# A nanobody against the β-strands of Bacillus Hfq

A phenylalanine on a β-strand is the landmark of this site on Hfq, an RNA-binding protein from Bacillus. Around it lie aliphatic side chains, a tyrosine and several polar groups. All structures and binding effects described here come from prediction, and none has been measured in a laboratory.

Target sequence: MRITRQNSQDEYYEQLKQKKENVIIIFKNGFRISGQVIGIDRFTVLLMVNGKQQLIYKNAISTLTTY

Starting nanobody: QVQLVESGGGLVQAGGSLRLSCAASGRTFFLFAMGWFRQAQGKEREFVATIDLTSGGTYYTNSVKGRFTISRDDATNTVYLQMNSLKPEDTAIYYCAAARTSVSSAAQFTSQVAYWGQGTQVTVSS

This is the structural model for those sequences.
Amino acid sequence: MRITRQNSQDEYYEQLKQKKENVIIIFKNGFRISGQVIGIDRFTVLLMVNGKQQLIYKNAISTLTTY
Amino acid sequence: QVQLVESGGGLVQAGGSLRLSCAASGRTFFLFAMGWFRQAQGKEREFVATIDLTSGGTYYTNSVKGRFTISRDDATNTVYLQMNSLKPEDTAIYYCAAARTSVSSAAQFTSQVAYWGQGTQVTVSS
């Protein structure tokens, strides 16, 4: 079995979802947001930010870090 | 977790100046915008100014443009509101606010406020 870069990203996102991690996301345009991961699908990350859900497309993300 | 503490309020004559400070303490690394609101007696809280902590972009309500300047000191996690040419209409409790997202407008900041300070009174006498 070969693990590709996409499979490693999928595993990381699944761990974030299962642990409901707190993250900082840096977007490709430089904007930042912090919140808790509450959902992941093939193309998106759903964050909870101050009681509001924000849907983020994975391809807009430059960097994601947990805290 | 995050505390915002305002200072610098007081009584000043019309035409005078005050500088408000807001120090953020606690876990501040996930805050990406800070700013000020005010509430005059009998009125709703209104947006005054915000600074985006990522870009340094600043945004103001129209009634304070040219008179108020928001700025920051990243070393101390402090934002300032320099208030010049004060008018009696500026009399209000001024609240510091912070958001967990970068912002590019007053409306965006207003919708994203996650933390509030306790407020500091500014009174402008005629």

Numbering is sequential along each chain, and residues belong to the binder unless assigned to the target, Hfq. Each step modifies the current lead, the best design up to that point.

## CDR3 and the neighbouring CDR1 contacts

The first step, A114N, changes a CDR3 alanine that rests against the target's loop residue N50. Predicted engagement of the target wanes. The asparagine still meets Hfq N50, so the contacts do not explain the loss.

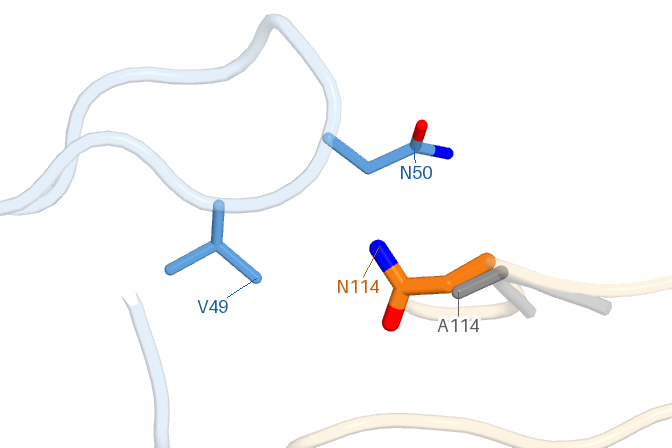
A114N beside target V49 and N50, with the old side chain gray, the new one orange and target residues blue. Here and below, any dashes link polar atoms that lie close in one sampled model; a bond that most other predictions lack is treated as absent in the text.

F29I/R100I replaces a CDR1 ring lying against target I24 and Y67, and a CDR3 arginine that hydrogen-bonds to target S34 and Y67 and touches V49. The pair seems strongly unfavorable to modelled binding. No reliable pose emerges. Isoleucine cannot reproduce the arginine's side-chain bonds, although either change could be responsible.

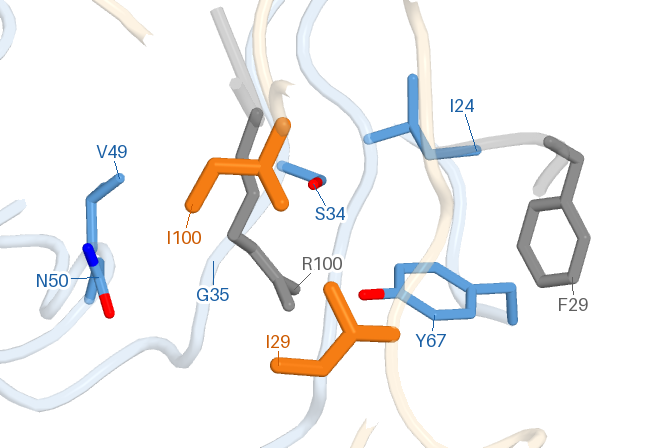
F29I/R100I with target I24, S34, V49 and Y67.

F32E/Q112Y alters a CDR1 phenylalanine seated on target I24, R32 and I33, and a CDR3 glutamine bonded to target Q54. The computed verdict is greatly reduced binding. The variant cannot be placed with confidence, perhaps because a carboxylate suits that largely nonpolar patch poorly, but the tyrosine may contribute.

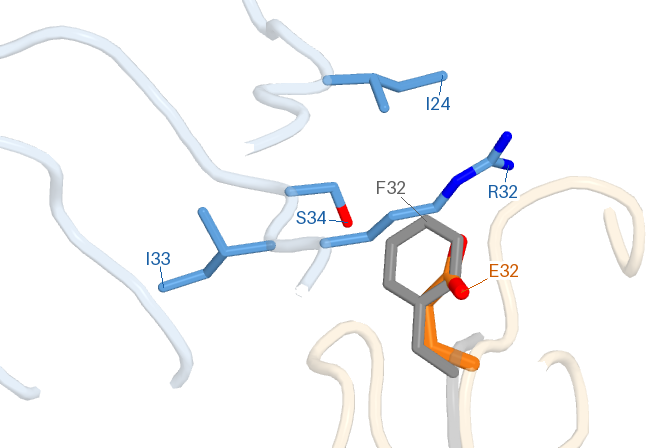
F32E with target I24, R32, I33 and S34.

S102T/Q108M lies within CDR3. S102 touches target F31 and bonds to the backbone of target R32 through both main chain and hydroxyl, while Q108 only grazes target F31. With the pair introduced, predicted affinity rises, and the variant becomes the current lead.

T102 preserves the serine's contacts, and M108 has no lasting partner. The Q112 backbone gains a bond to target N50, while R100, T101 and S111 each lose a hydrogen bond. Threonine's branched side chain may favor the extended backbone needed for strand pairing, though its effect is not isolated.

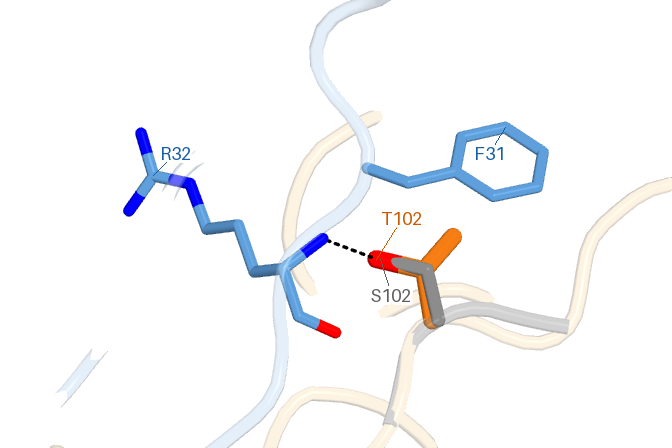
S102T with target F31 and R32.

## The margins of the site

G57R/Q112M changes a CDR2 glycine with no persistent contact and the glutamine whose backbone now bonds to target N50. This variant is predicted to bind about as well as the current lead and is not retained. R57 finds no stable partner, and M112 merely brushes target V49 and Q54. Gains elsewhere, including backbone bonds from S111 and V113 to target K52 and N50, may offset the lost bond.

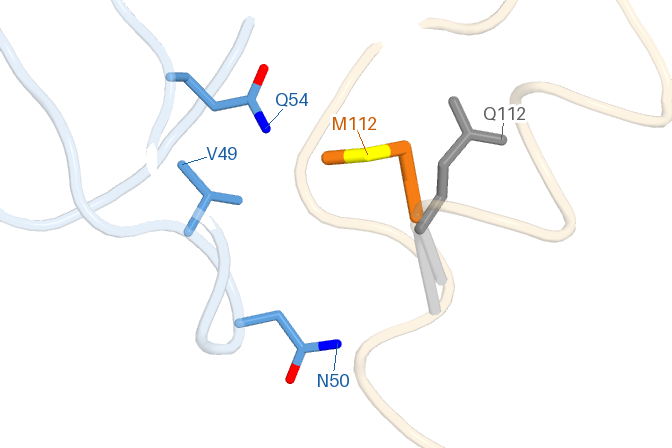
Q112M with target V49, N50 and Q54.

F30T replaces a CDR1 residue that leans on target I24 and Y67 and bonds through its backbone to target S34. Modelled engagement intensifies, and the change is carried forward. T30 keeps that bond and sits against target S34 and Y67. F32 now reaches target S34 and R100 regains its bond to that residue's backbone, although F29 leaves target I24. The bond to target N50 passes from Q112 to V113. A smaller side chain plausibly lets its neighbours settle against the strand.

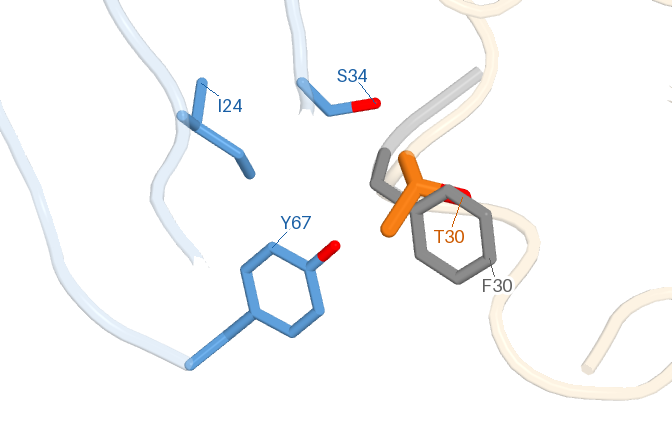
F30T with target I24, S34 and Y67.

## The strand surface and the target's N50 loop

F32Q substitutes an amide for the ring covering target I24, R32, I33 and S34. It appears highly unfavorable to predicted binding. Q32 makes no sustained contact, and the nanobody adopts a different pose. Since this change is made alone, it suggests that the ring helps fix the binder's orientation.

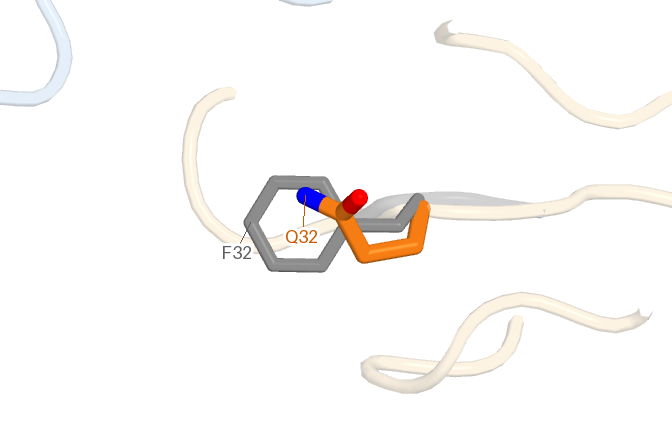
F32Q, with the old binder laid onto the new pose and no target residue near enough to draw.

V113Y/A114V enlarges two CDR3 residues that meet target N50, the first by a backbone bond and the second by packing. The modelled verdict is reduced binding. V114 still touches Hfq N50, but Y113 loses the bond. Added bulk at either position may disturb the approach to this loop.

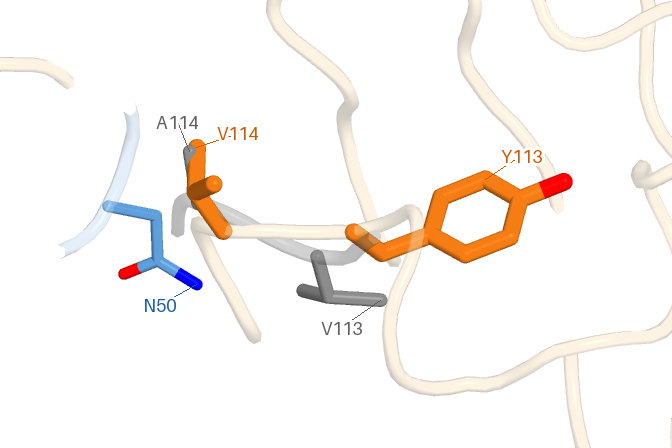
V113Y/A114V with target N50.

F32P/A114D changes both the ring over target I24 and R32 to S34 and the alanine beside target N50. With these introduced, expected affinity falls sharply. There is no dependable pose to interpret. Loss of the ring could suffice, though proline's backbone constraint and aspartate's charge may add to the cost.

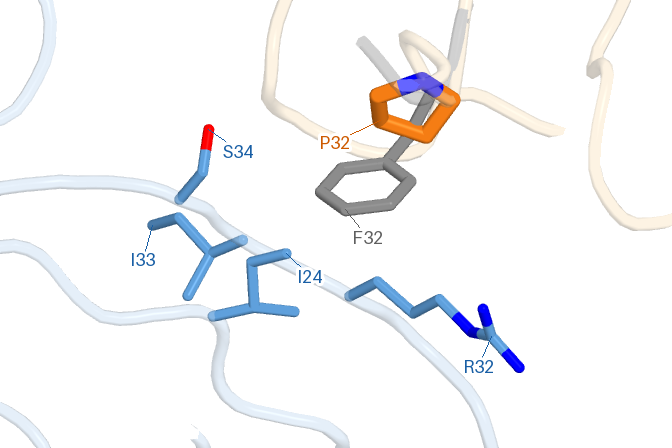
F32P laid onto the earlier pose, with target I24, R32, I33 and S34.

## The target strand from F31 to S34

T102E places a longer, charged side chain where threonine touches target F31 and bonds to the backbone of target R32. The variant is predicted to bind far worse. Its placement is uncertain, but glutamate lacks the hydroxyl shared by serine and threonine and probably cannot replace their side-chain bond.

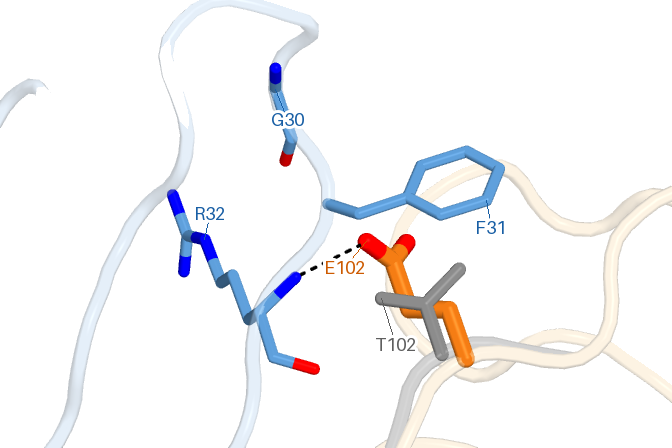
T102E with target G30, F31 and R32.

F32R/R100I exchanges the ring on target I24 and R32 to S34, along with the arginine that bonds to target S34 and Y67 and touches V49. Computed engagement wanes steeply. No convincing complex results. The pair puts charge at a nonpolar contact and removes polar bonding next to it, and either could explain the decline.

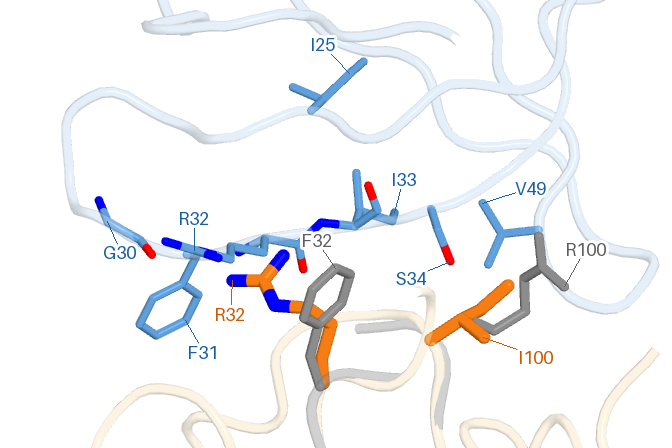
F32R/R100I laid onto the earlier pose, with target F31, R32, I33, S34 and V49.

R27F/F32E alters a CDR1 arginine resting on target Y67 and, again, the ring over target I24 and the strand. The combination seems very unfavorable to predicted binding. The pose is unresolved, as it was with the earlier F32E pair, which casts suspicion on the shared glutamate without clearing R27F.

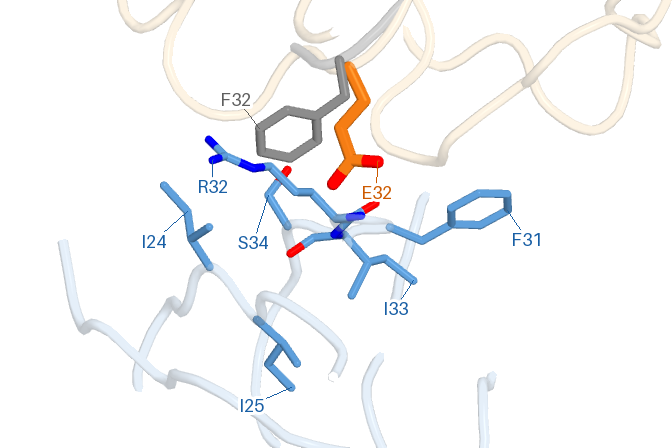
F32E laid onto the earlier pose, with target I24, R32, I33 and S34.

L31I/T101Q changes a CDR1 leucine with no regular partner and a CDR3 threonine lying against target I33. The predicted verdict is improved binding, making this the current lead. I31 also lacks a stable contact, whereas Q101 stays against target I33 and adds a hydrogen bond to target Q54. T30 loses its packing against target S34. Glutamine's longer reach is a likely source of the gain, although an indirect effect of I31 remains possible.

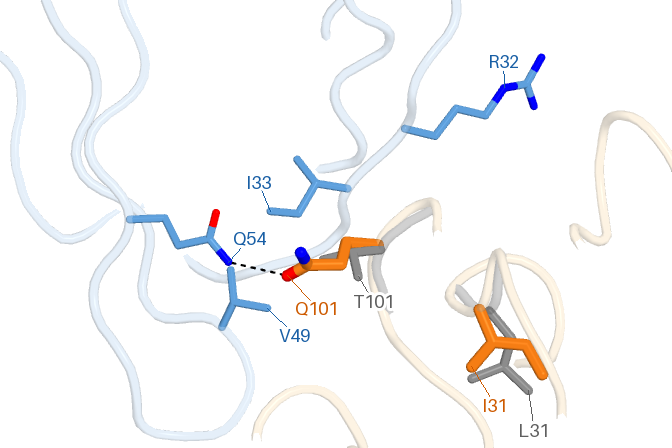
L31I/T101Q with target R32, I33, V49 and Q54.

T102Y puts an aromatic ring in place of the threonine that meets target F31 and the backbone of target R32. With it introduced, computed affinity falls a long way. Tyrosine retains the contact with Hfq F31 and the main-chain pairing, but the side-chain bond disappears. Its hydroxyl presumably sits too far out to serve.

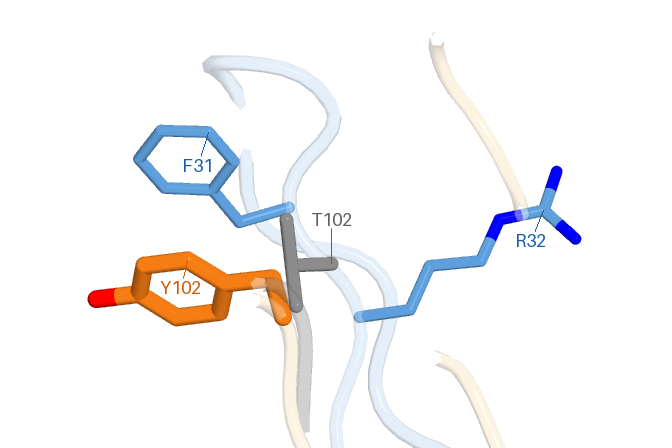
T102Y with target F31 and R32.

R27K/F32T replaces an arginine that now only skims target Y67 and the ring spanning target I24 and R32 to S34. This variant is expected to bind much more weakly. It has no well-defined pose. Lysine conserves the charge, so threonine's inability to cover the ring's surface is the likelier cause.

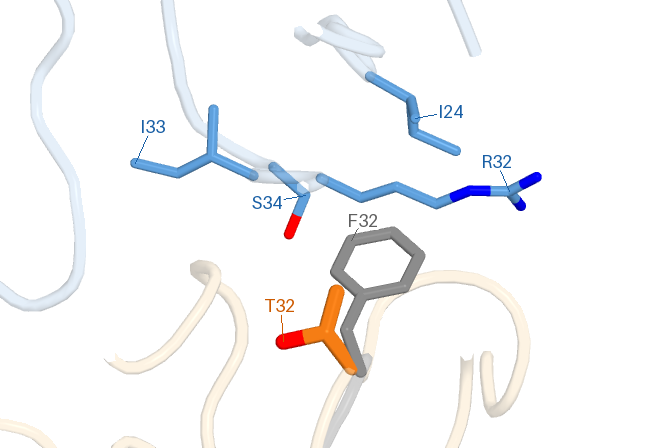
F32T laid onto the earlier pose, with target I24, R32, I33 and S34.

F32Y/V113L adds a hydroxyl to that same ring and lengthens the residue whose backbone bonds to target N50. Predicted engagement wanes severely. The binder cannot be positioned reliably. The patch may not accommodate even an extra hydroxyl, but leucine could also be responsible.

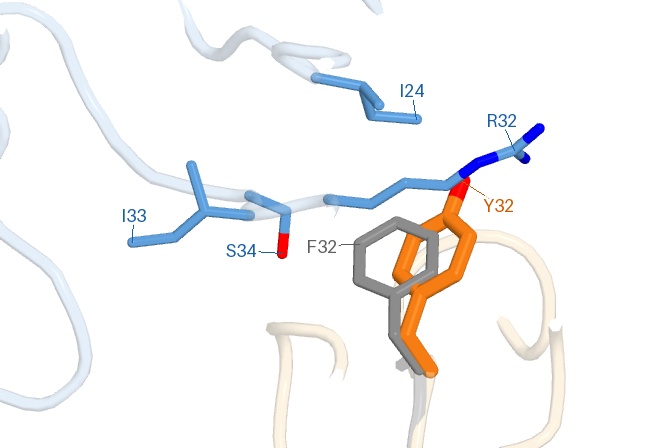
F32Y laid onto the earlier pose, with target I24, R32, I33 and S34.

## The interface as a whole

The best design carries F30T/L31I/T101Q/S102T/Q108M. It is predicted to bind far better than the starting nanobody, with a confidently modelled interface.

Final sequence: QVQLVESGGGLVQAGGSLRLSCAASGRTFTIFAMGWFRQAQGKEREFVATIDLTSGGTYYTNSVKGRFTISRDDATNTVYLQMNSLKPEDTAIYYCAAARQTVSSAAMFTSQVAYWGQGTQVTVSS

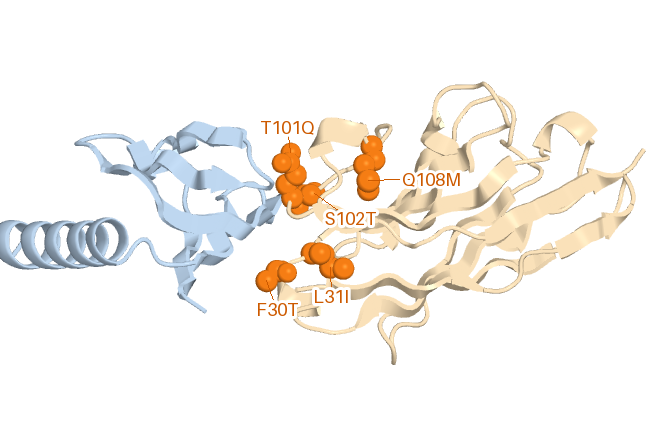
The final complex, with the target pale blue, the binder pale orange and side chains that differ from the start as orange spheres.

The predictions favor a binder whose CDR3 pairs with the target backbone at R32 and S34. Position 102 calls for a small hydroxyl-bearing side chain, with threonine in the best design, lying with S104 against target F31. R100 supplies bonds to target S34 and Y67, and Q101 spans target I33 and Q54, though neither position is tested alone.

In CDR1, the models favor phenylalanine at 32 over target I24 and the strand, and threonine over phenylalanine at 30, with F29 retained against target I24 and Y67. At target N50, they favor keeping the compact V113 and A114. They discourage replacing F32, placing long or bulky side chains at 102 and enlarging 114. On the less direct evidence of paired changes, they also discourage exchanging R100 for isoleucine or adding bulk at 113.